Engineer: The target is a SnoaL-like domain-containing protein: MRLHALSAFVLTSAVLMTGAPAFAQSHEALARTRIAAIAAGSVNTVLSAYAPDADLQWVGGPLDGHYDDPVELRDVWSRFADLGPLSANIAAMTIAENPAGATVTVDVTFEGKQAIPVRYVLLYRAGLLVDEIWQVNPPHAH

The starting design is a 69-residue minibinder: MSKEVKEALKELAEKYKELKRAEGGRFTPEERAEVAKKIVDEVFEAFNMEDDEDLRQTFQAYVRALLAQ

In silico complex, binder last:
């Protein structure tokens, strides 16, 4: 299949075309994909986004802790996924980005038997998730 | 994962990256998946690890990320 070899040199079109093939997703798309995977309990998908030394700070609730090892990360996301499939309702998303990376801050509520409101902060570098903060923020726990 | 296992995964990933660089190339996503599987198989065998598909996939994701750097 030869027609694709020359198309791979279309470096300039990545700026102009949101649907351009084979380019990394925007940081918004990466964050939305991740939140959907978390809500679906798709643990392998959640883990696949990590940089090698990724760090998760889970702030509050039974899963409160610092997770910085791939096995620990698998464990905590598996324990969250045990809640069963959830729906995710994003109330706000703010993206700060430059050529070195991006920070995405999401106000999201995961809904199942209970509502779990979260301020989710994601630090991306080179398209991989380097750090994340999962701030549990229950609406009536003041 | 133990420190020894993590260091073995890192060392093997770096070795494969060096070999790929010597060929003048970069890994494709498919090649990263294939090499990651090989590396994890080698480590599971070397450390006599119990067969655990979830753990293998966890290690493979980690190694794929190492190979992408």
């Amino acid at each position: 299949m030869r027609l694709h070899a020359l198309s791979a040199f279309v470096l300039t079109s990545a700026v102009l075309m949101t649907g351009a093939p084979a380019f990394a997703q925007s940081h918004e798309a990466l964050a939305r994909t991740r939140i959907a995977a978390i809500a679906a309990g798709s643990v392998n998908t959640v883990l696949s986004a990590y940089a090698p030394d990724a760090d998760l700070q889970w702030v509050g609730g039974p899963l409160d802790g610092h997770y910085d090892d791939p096995v620990e990360l698998r464990d905590v996301w598996s324990r969250f996924a045990d809640l069963g499939p959830l729906s995710a309702n994003i109330a706000a998303m703010t993206i700060a980005e430059n050529p070195a990376g991006a920070t995405v801050t999401v106000d999201v509520t995961f809904e199942g038997k209970q509502a779990i409101p979260v301020r989710y902060v994601l630090l991306y570098r080179a398209g991989l998730l380097v750090d994340e903060i999962w701030q549990v923020n229950p609406p009536h726990a003041h | 994962m133990s420190k020894e296992v993590k260091e073995a995964l890192k060392e093997l990933a770096e070795k494969y990256k060096e070999l790929k660089r010597a060929e003048g190339g970069r890994f494709t996503p498919e090649e990263r998946a294939e090499v990651a599987k090989k590396i994890v198989d080698e480590v599971f065998e070397a450390f006599n690890m119990e067969d655990d598909e979830d753990l293998r996939q966890t290690f493979q994701a980690y190694v794929r990320a190492l190979l992408a750097q």

How does it sit?

Analyst: Every structure and binding change here is a computational prediction rather than an observation. The binder leans mainly on helix 3. Its D54 and T58 meet target R74, and Q57 hydrogen-bonds to target N44. Binder T58 and Y62 rest against target P70, while Y62, A65, L66 and Q69 gather around target P52. Near the binder's N-terminus, the M1 backbone and K6 engage target D69.

Engineer: With that as the baseline, what does K6G+A61L+A65T+L66K do?

Analyst: It is predicted to be severely damaging, and no reliable bound arrangement emerges. Glycine cannot keep the salt bridge to target D69, and lysine puts a charge where leucine lay against nonpolar target P52. Either could matter, but the four mutations cannot be separated.

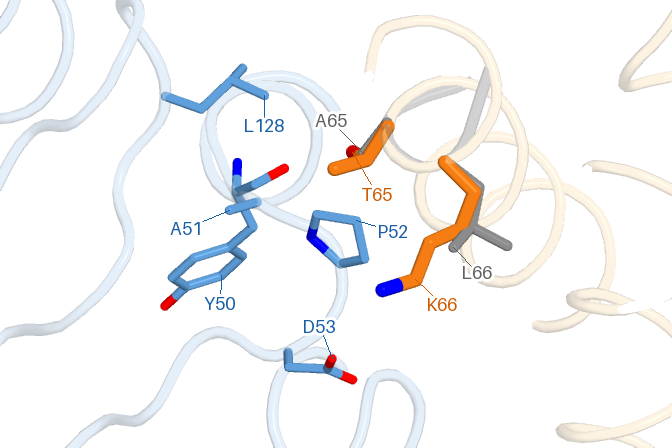
A65T+L66K is overlaid on the baseline pose near target A51, P52 and D53, with old side chains gray, new ones orange and target residues blue. The close-ups each come from a single predicted structure, whose polar contacts are dashed; the text follows the consensus of the predictions, so the two can differ.

Engineer: And K6L+T58S+A61L+R64I?

Analyst: Predicted affinity is far lower, with no dependable pose. Leucine cannot pair with target D69, and serine lacks the methyl group that may help T58 fit against target P70 and R74. Neither is isolated as the cause.

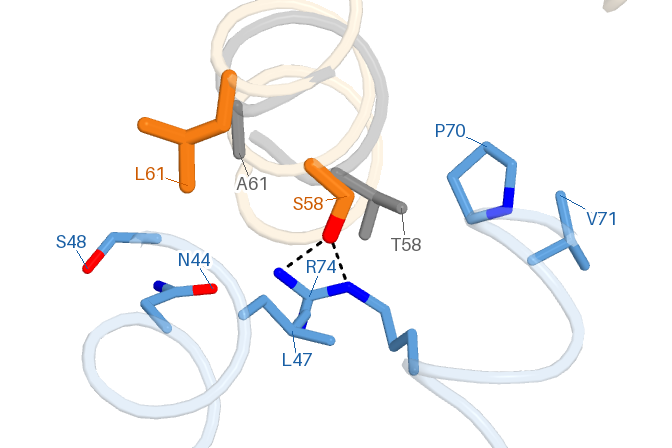
T58S+A61L is shown with target L47, S48, P70 and R74.

Engineer: What about E4D+K10R?

Analyst: This is predicted to be beneficial and becomes the baseline. On helix 1, K10 only grazes target D53, whereas arginine forms a salt bridge with it. Position 4 makes no lasting contact either way, so arginine's far-reaching guanidinium is the likelier explanation, though the mutations arrive together.

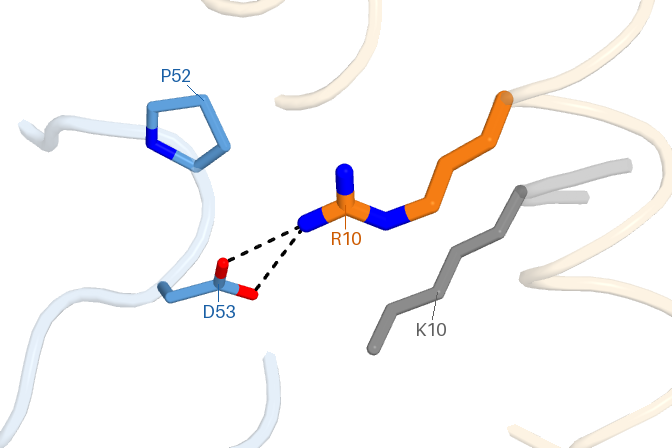
K10R appears beside target P52 and D53.

Engineer: How does A61F fare?

Analyst: It is computed to be favorable and is carried forward. Alanine in helix 3 hardly reaches target L47 and S48, while phenylalanine lies against both and against N44. The ring seems to fill unused space, outweighing the packing that binder Q57 loses with target N44.

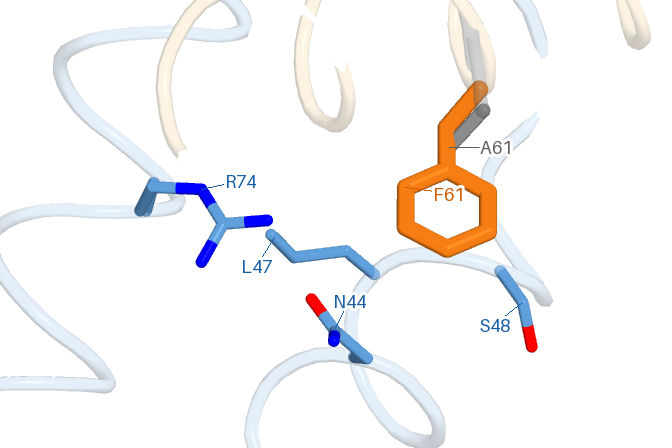
A61F faces target N44, L47 and S48.

Engineer: What follows from the charge reversal E45K?

Analyst: It is predicted to be neutral, so the baseline stays. This helix 2 position has no persistent target contact with either charge.

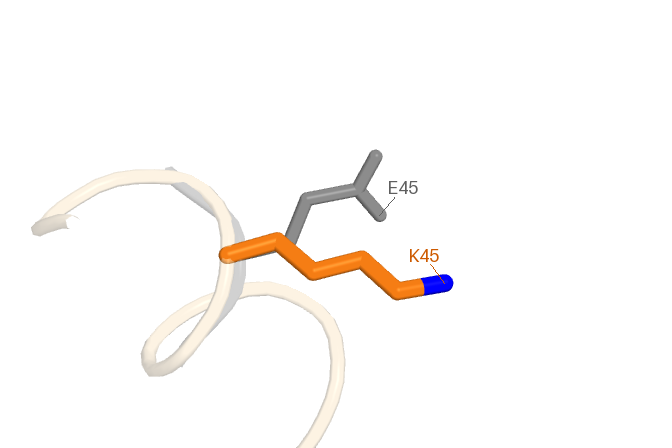
E45K is shown with no target residue near enough to draw.

Engineer: And K6Q+F61L?

Analyst: Predicted affinity is lower. Glutamine gives up the salt bridge to target D69. Leucine keeps target L47 and S48 but misses N44, and binder A65 loses target A51. Lost charge pairing and reduced coverage may both contribute.

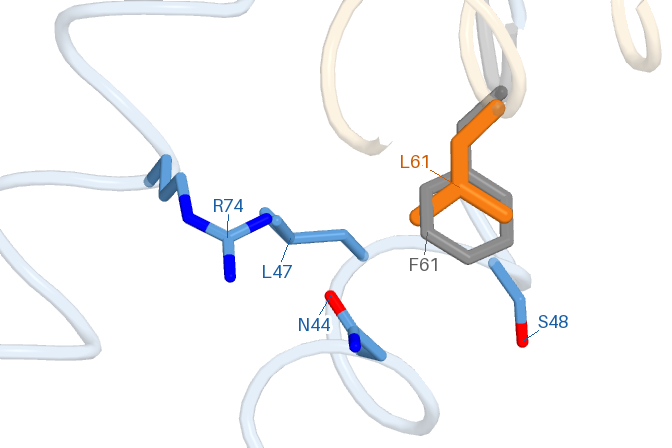
F61L is drawn with target N44, L47 and S48.

Engineer: What does Y62S do alone?

Analyst: It is predicted to be strongly deleterious, leaving the binder without a convincing placement. Tyrosine spans target P52 and P70. Aromatic rings stack well on proline, and serine is presumably too small to bridge the pair.

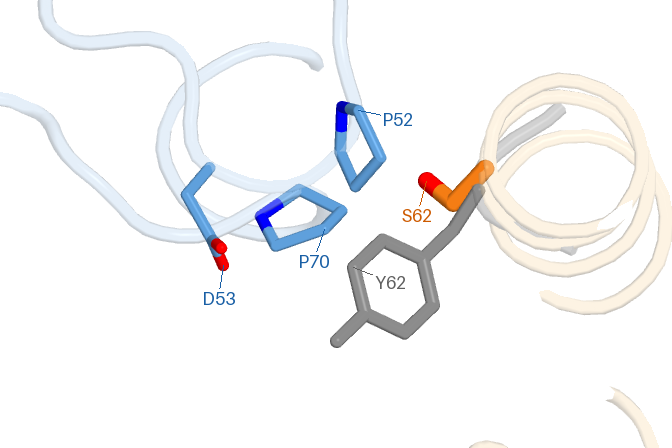
Y62S is overlaid on the baseline pose by target P52 and P70.

Engineer: How about R10Q+D54G?

Analyst: The pair is computed to be unfavorable. Glutamine drops the salt bridge to target D53. Glycine merely brushes target R74, where aspartate had both packing and a backbone hydrogen bond. Each removes a charge complementary to the target, so either may be responsible.

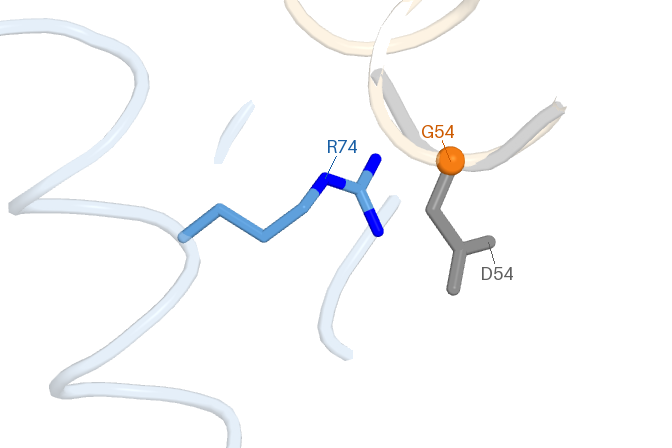
D54G sits beside target R74.

Engineer: What comes of D54E+T58E+A65R+Q69E?

Analyst: Predicted affinity is much lower, and the pose is unresolved. In the baseline, compact T58 fits against target P70, V71 and R74, and A65 against target A51 and P52. Long charged replacements may crowd those sites, although the blame cannot be assigned.

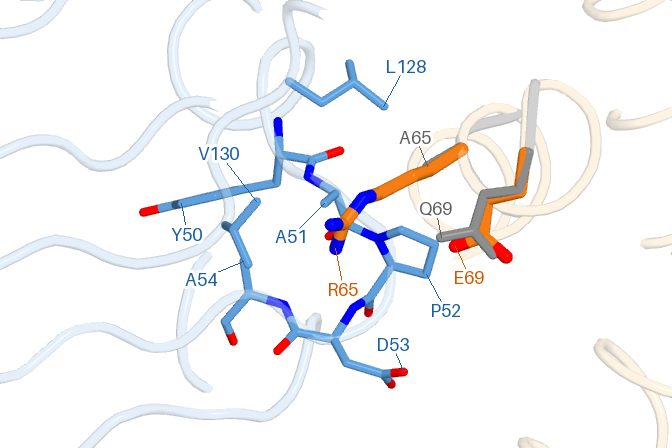
A65R+Q69E is overlaid on the baseline pose near target A51, P52 and L128.

Engineer: And D54E+Q57N+F61E+L66I?

Analyst: This round is computed to be highly unfavorable, again without a trustworthy complex. One suspect among the four is F61E, which trades the ring covering target N44, L47 and S48 for a carboxylate that is costly to bury.

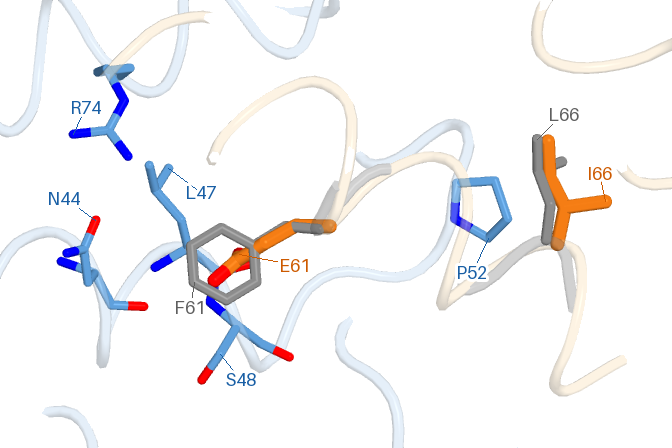
F61E+L66I is overlaid on the baseline pose with target N44, L47, S48 and P52.

Engineer: What happens with R64Q+A65G?

Analyst: It is predicted to be tolerated, with no real gain, and is not adopted. Position 64 holds no stable contact before or after. Glycine loses target A51 and only skims P52, and binder T58 stops packing against target R74, so those contacts appear to have some slack.

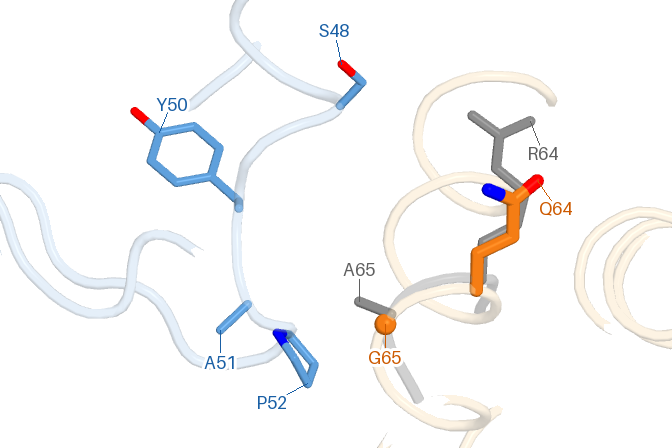
R64Q+A65G is shown near target S48, A51 and P52.

Engineer: What about L66W?

Analyst: The mutation is predicted to be very damaging, and no credible pose remains. Leucine rests against target P52, and the much larger indole probably cannot fit the same space.

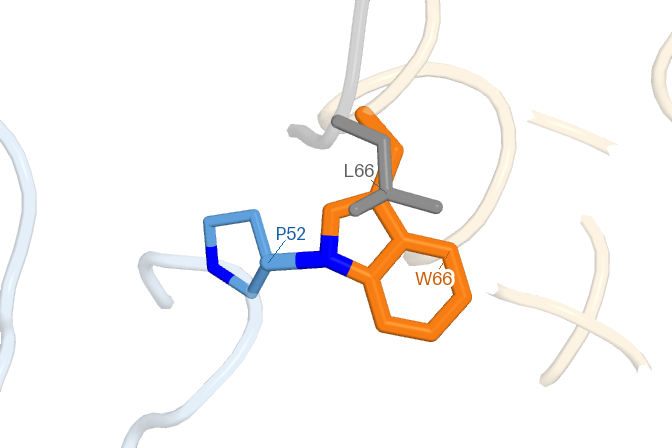
L66W appears next to target P52.

Engineer: How does K3P+A22G+Q60R+R64Q fare?

Analyst: It is predicted to be advantageous, and all four mutations join the baseline. Positions 3 and 22 in helix 1 and 60 and 64 in helix 3 make no sustained target contact, old or new. Binder T58 loses its packing against target R74 but keeps the hydrogen bond. The contacts do not explain the gain.

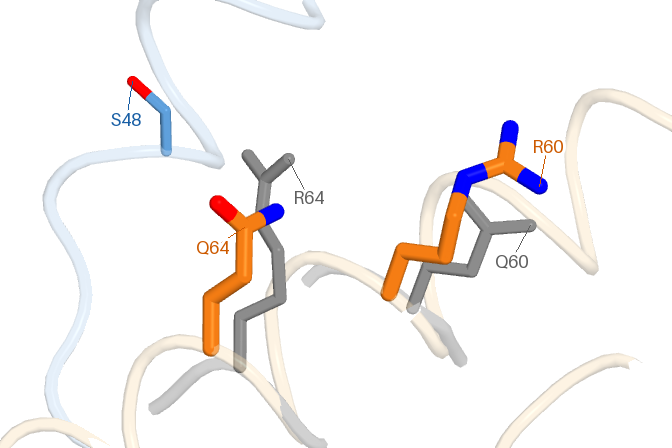
Q60R+R64Q is drawn with target S48.

Engineer: And Q57F+F61W?

Analyst: Predicted affinity is far lower. Binder F57 now lies against target N44, which glutamine scarcely reached. Tryptophan keeps target L47 but swaps N44 and S48 for Y50 and P70. Binder M1 gains target V71, yet T58 loses it, A65 loses target A51, and D54 loses a salt bridge to target R74. The added bulk may push helix 3 out of its seat.

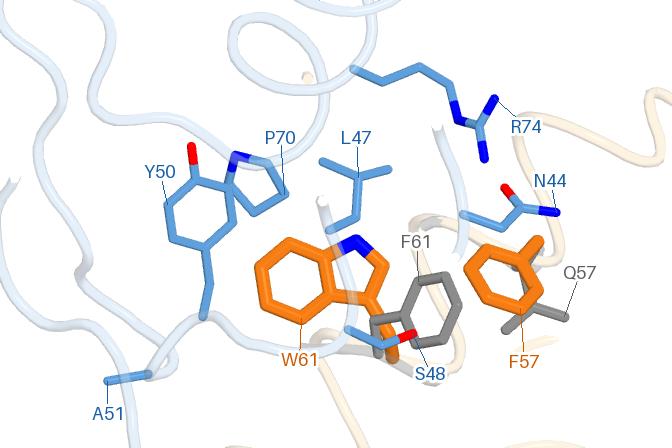
Q57F+F61W is shown among target N44, L47, Y50 and P70.

Engineer: What does F61Y+Y62D give?

Analyst: It is predicted to be sharply deleterious, with no settled placement. Aspartate removes the ring between target P52 and P70, echoing Y62S. That could suffice, so the extra hydroxyl at binder position 61 cannot be judged separately.

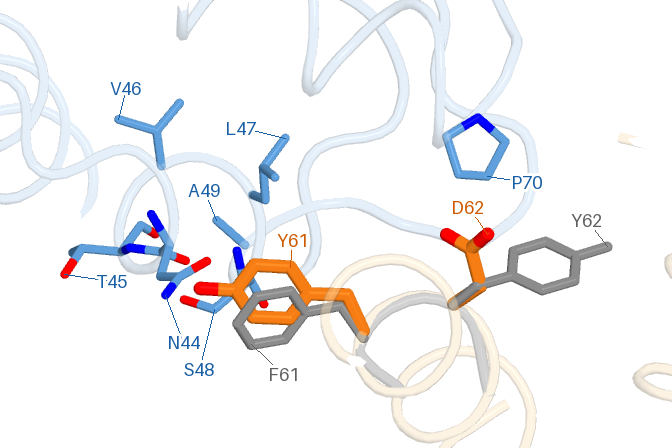
F61Y+Y62D is overlaid on the baseline pose by target N44, L47, S48 and P70.

Engineer: And T58I?

Analyst: It is computed to be strongly unfavorable. Isoleucine keeps target P70 and V71 and adds packing against R74, but lacks threonine's hydrogen bond to that arginine. Binder D54 also loses its backbone hydrogen bond there. Polar bonding to target R74 apparently matters more than extra nonpolar surface.

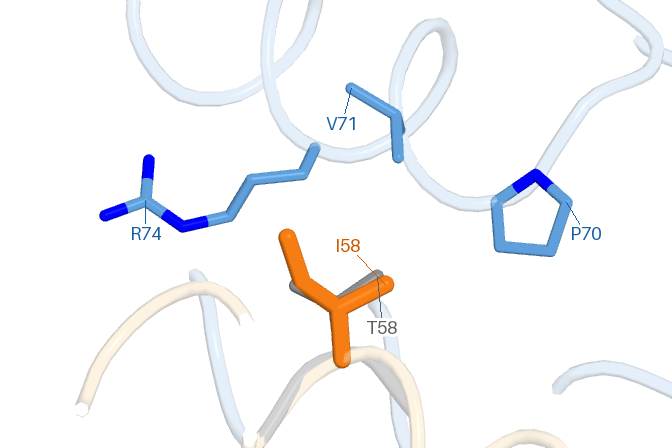
T58I faces target P70, V71 and R74.

Engineer: What about R10H+Y62H?

Analyst: This is predicted to be heavily damaging. Binder H10 loses the salt bridge to target D53, and K6 loses its own to target D69. H62 still touches target P52 and P70, and T58 regains packing against target R74. The missing bridges are a plausible cause, though the smaller, more polar ring may also cost something.

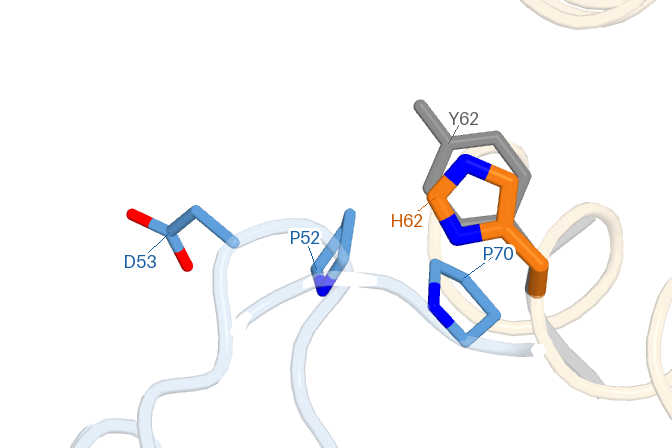
Y62H is drawn with target P52, D53 and P70.

Engineer: Which design is best overall?

Analyst: The one carrying K3P+E4D+K10R+A22G+Q60R+A61F+R64Q. Its predicted affinity is far higher than the starting design's, and its interface is modelled with confidence.

Its sequence is: MSPDVKEALRELAEKYKELKRGEGGRFTPEERAEVAKKIVDEVFEAFNMEDDEDLRQTFRFYVQALLAQ

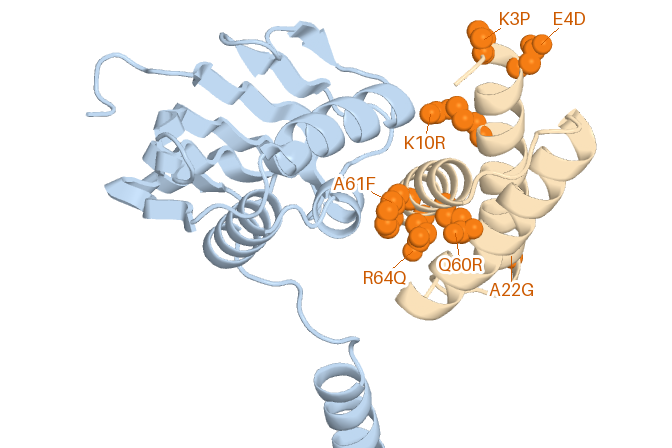
The final complex has the target in pale blue, the binder in pale orange and side chains that differ from the start as orange spheres.

Engineer: So what does this target want from a binder?

Analyst: The predictions favor a closely fitted helix with two aromatics at its center: F61 over target N44, L47 and S48, and Y62 across target P52 and P70. Beside target P52, they favor leucine at binder position 66 and a small residue at 65. Around this core they favor complementary polar groups, with D54 and the hydroxyl-bearing T58 holding target R74, K6 pairing with target D69, and R10 with target D53. Support for those charged positions comes only from combined mutations.

The clearest things to avoid are shrinking binder position 62 to serine, enlarging 66 to tryptophan and giving up the hydrogen bond at 58. Less directly, the predictions also disfavor removing the salt bridges, putting an acid at 61, or enlarging 57 and 61 together.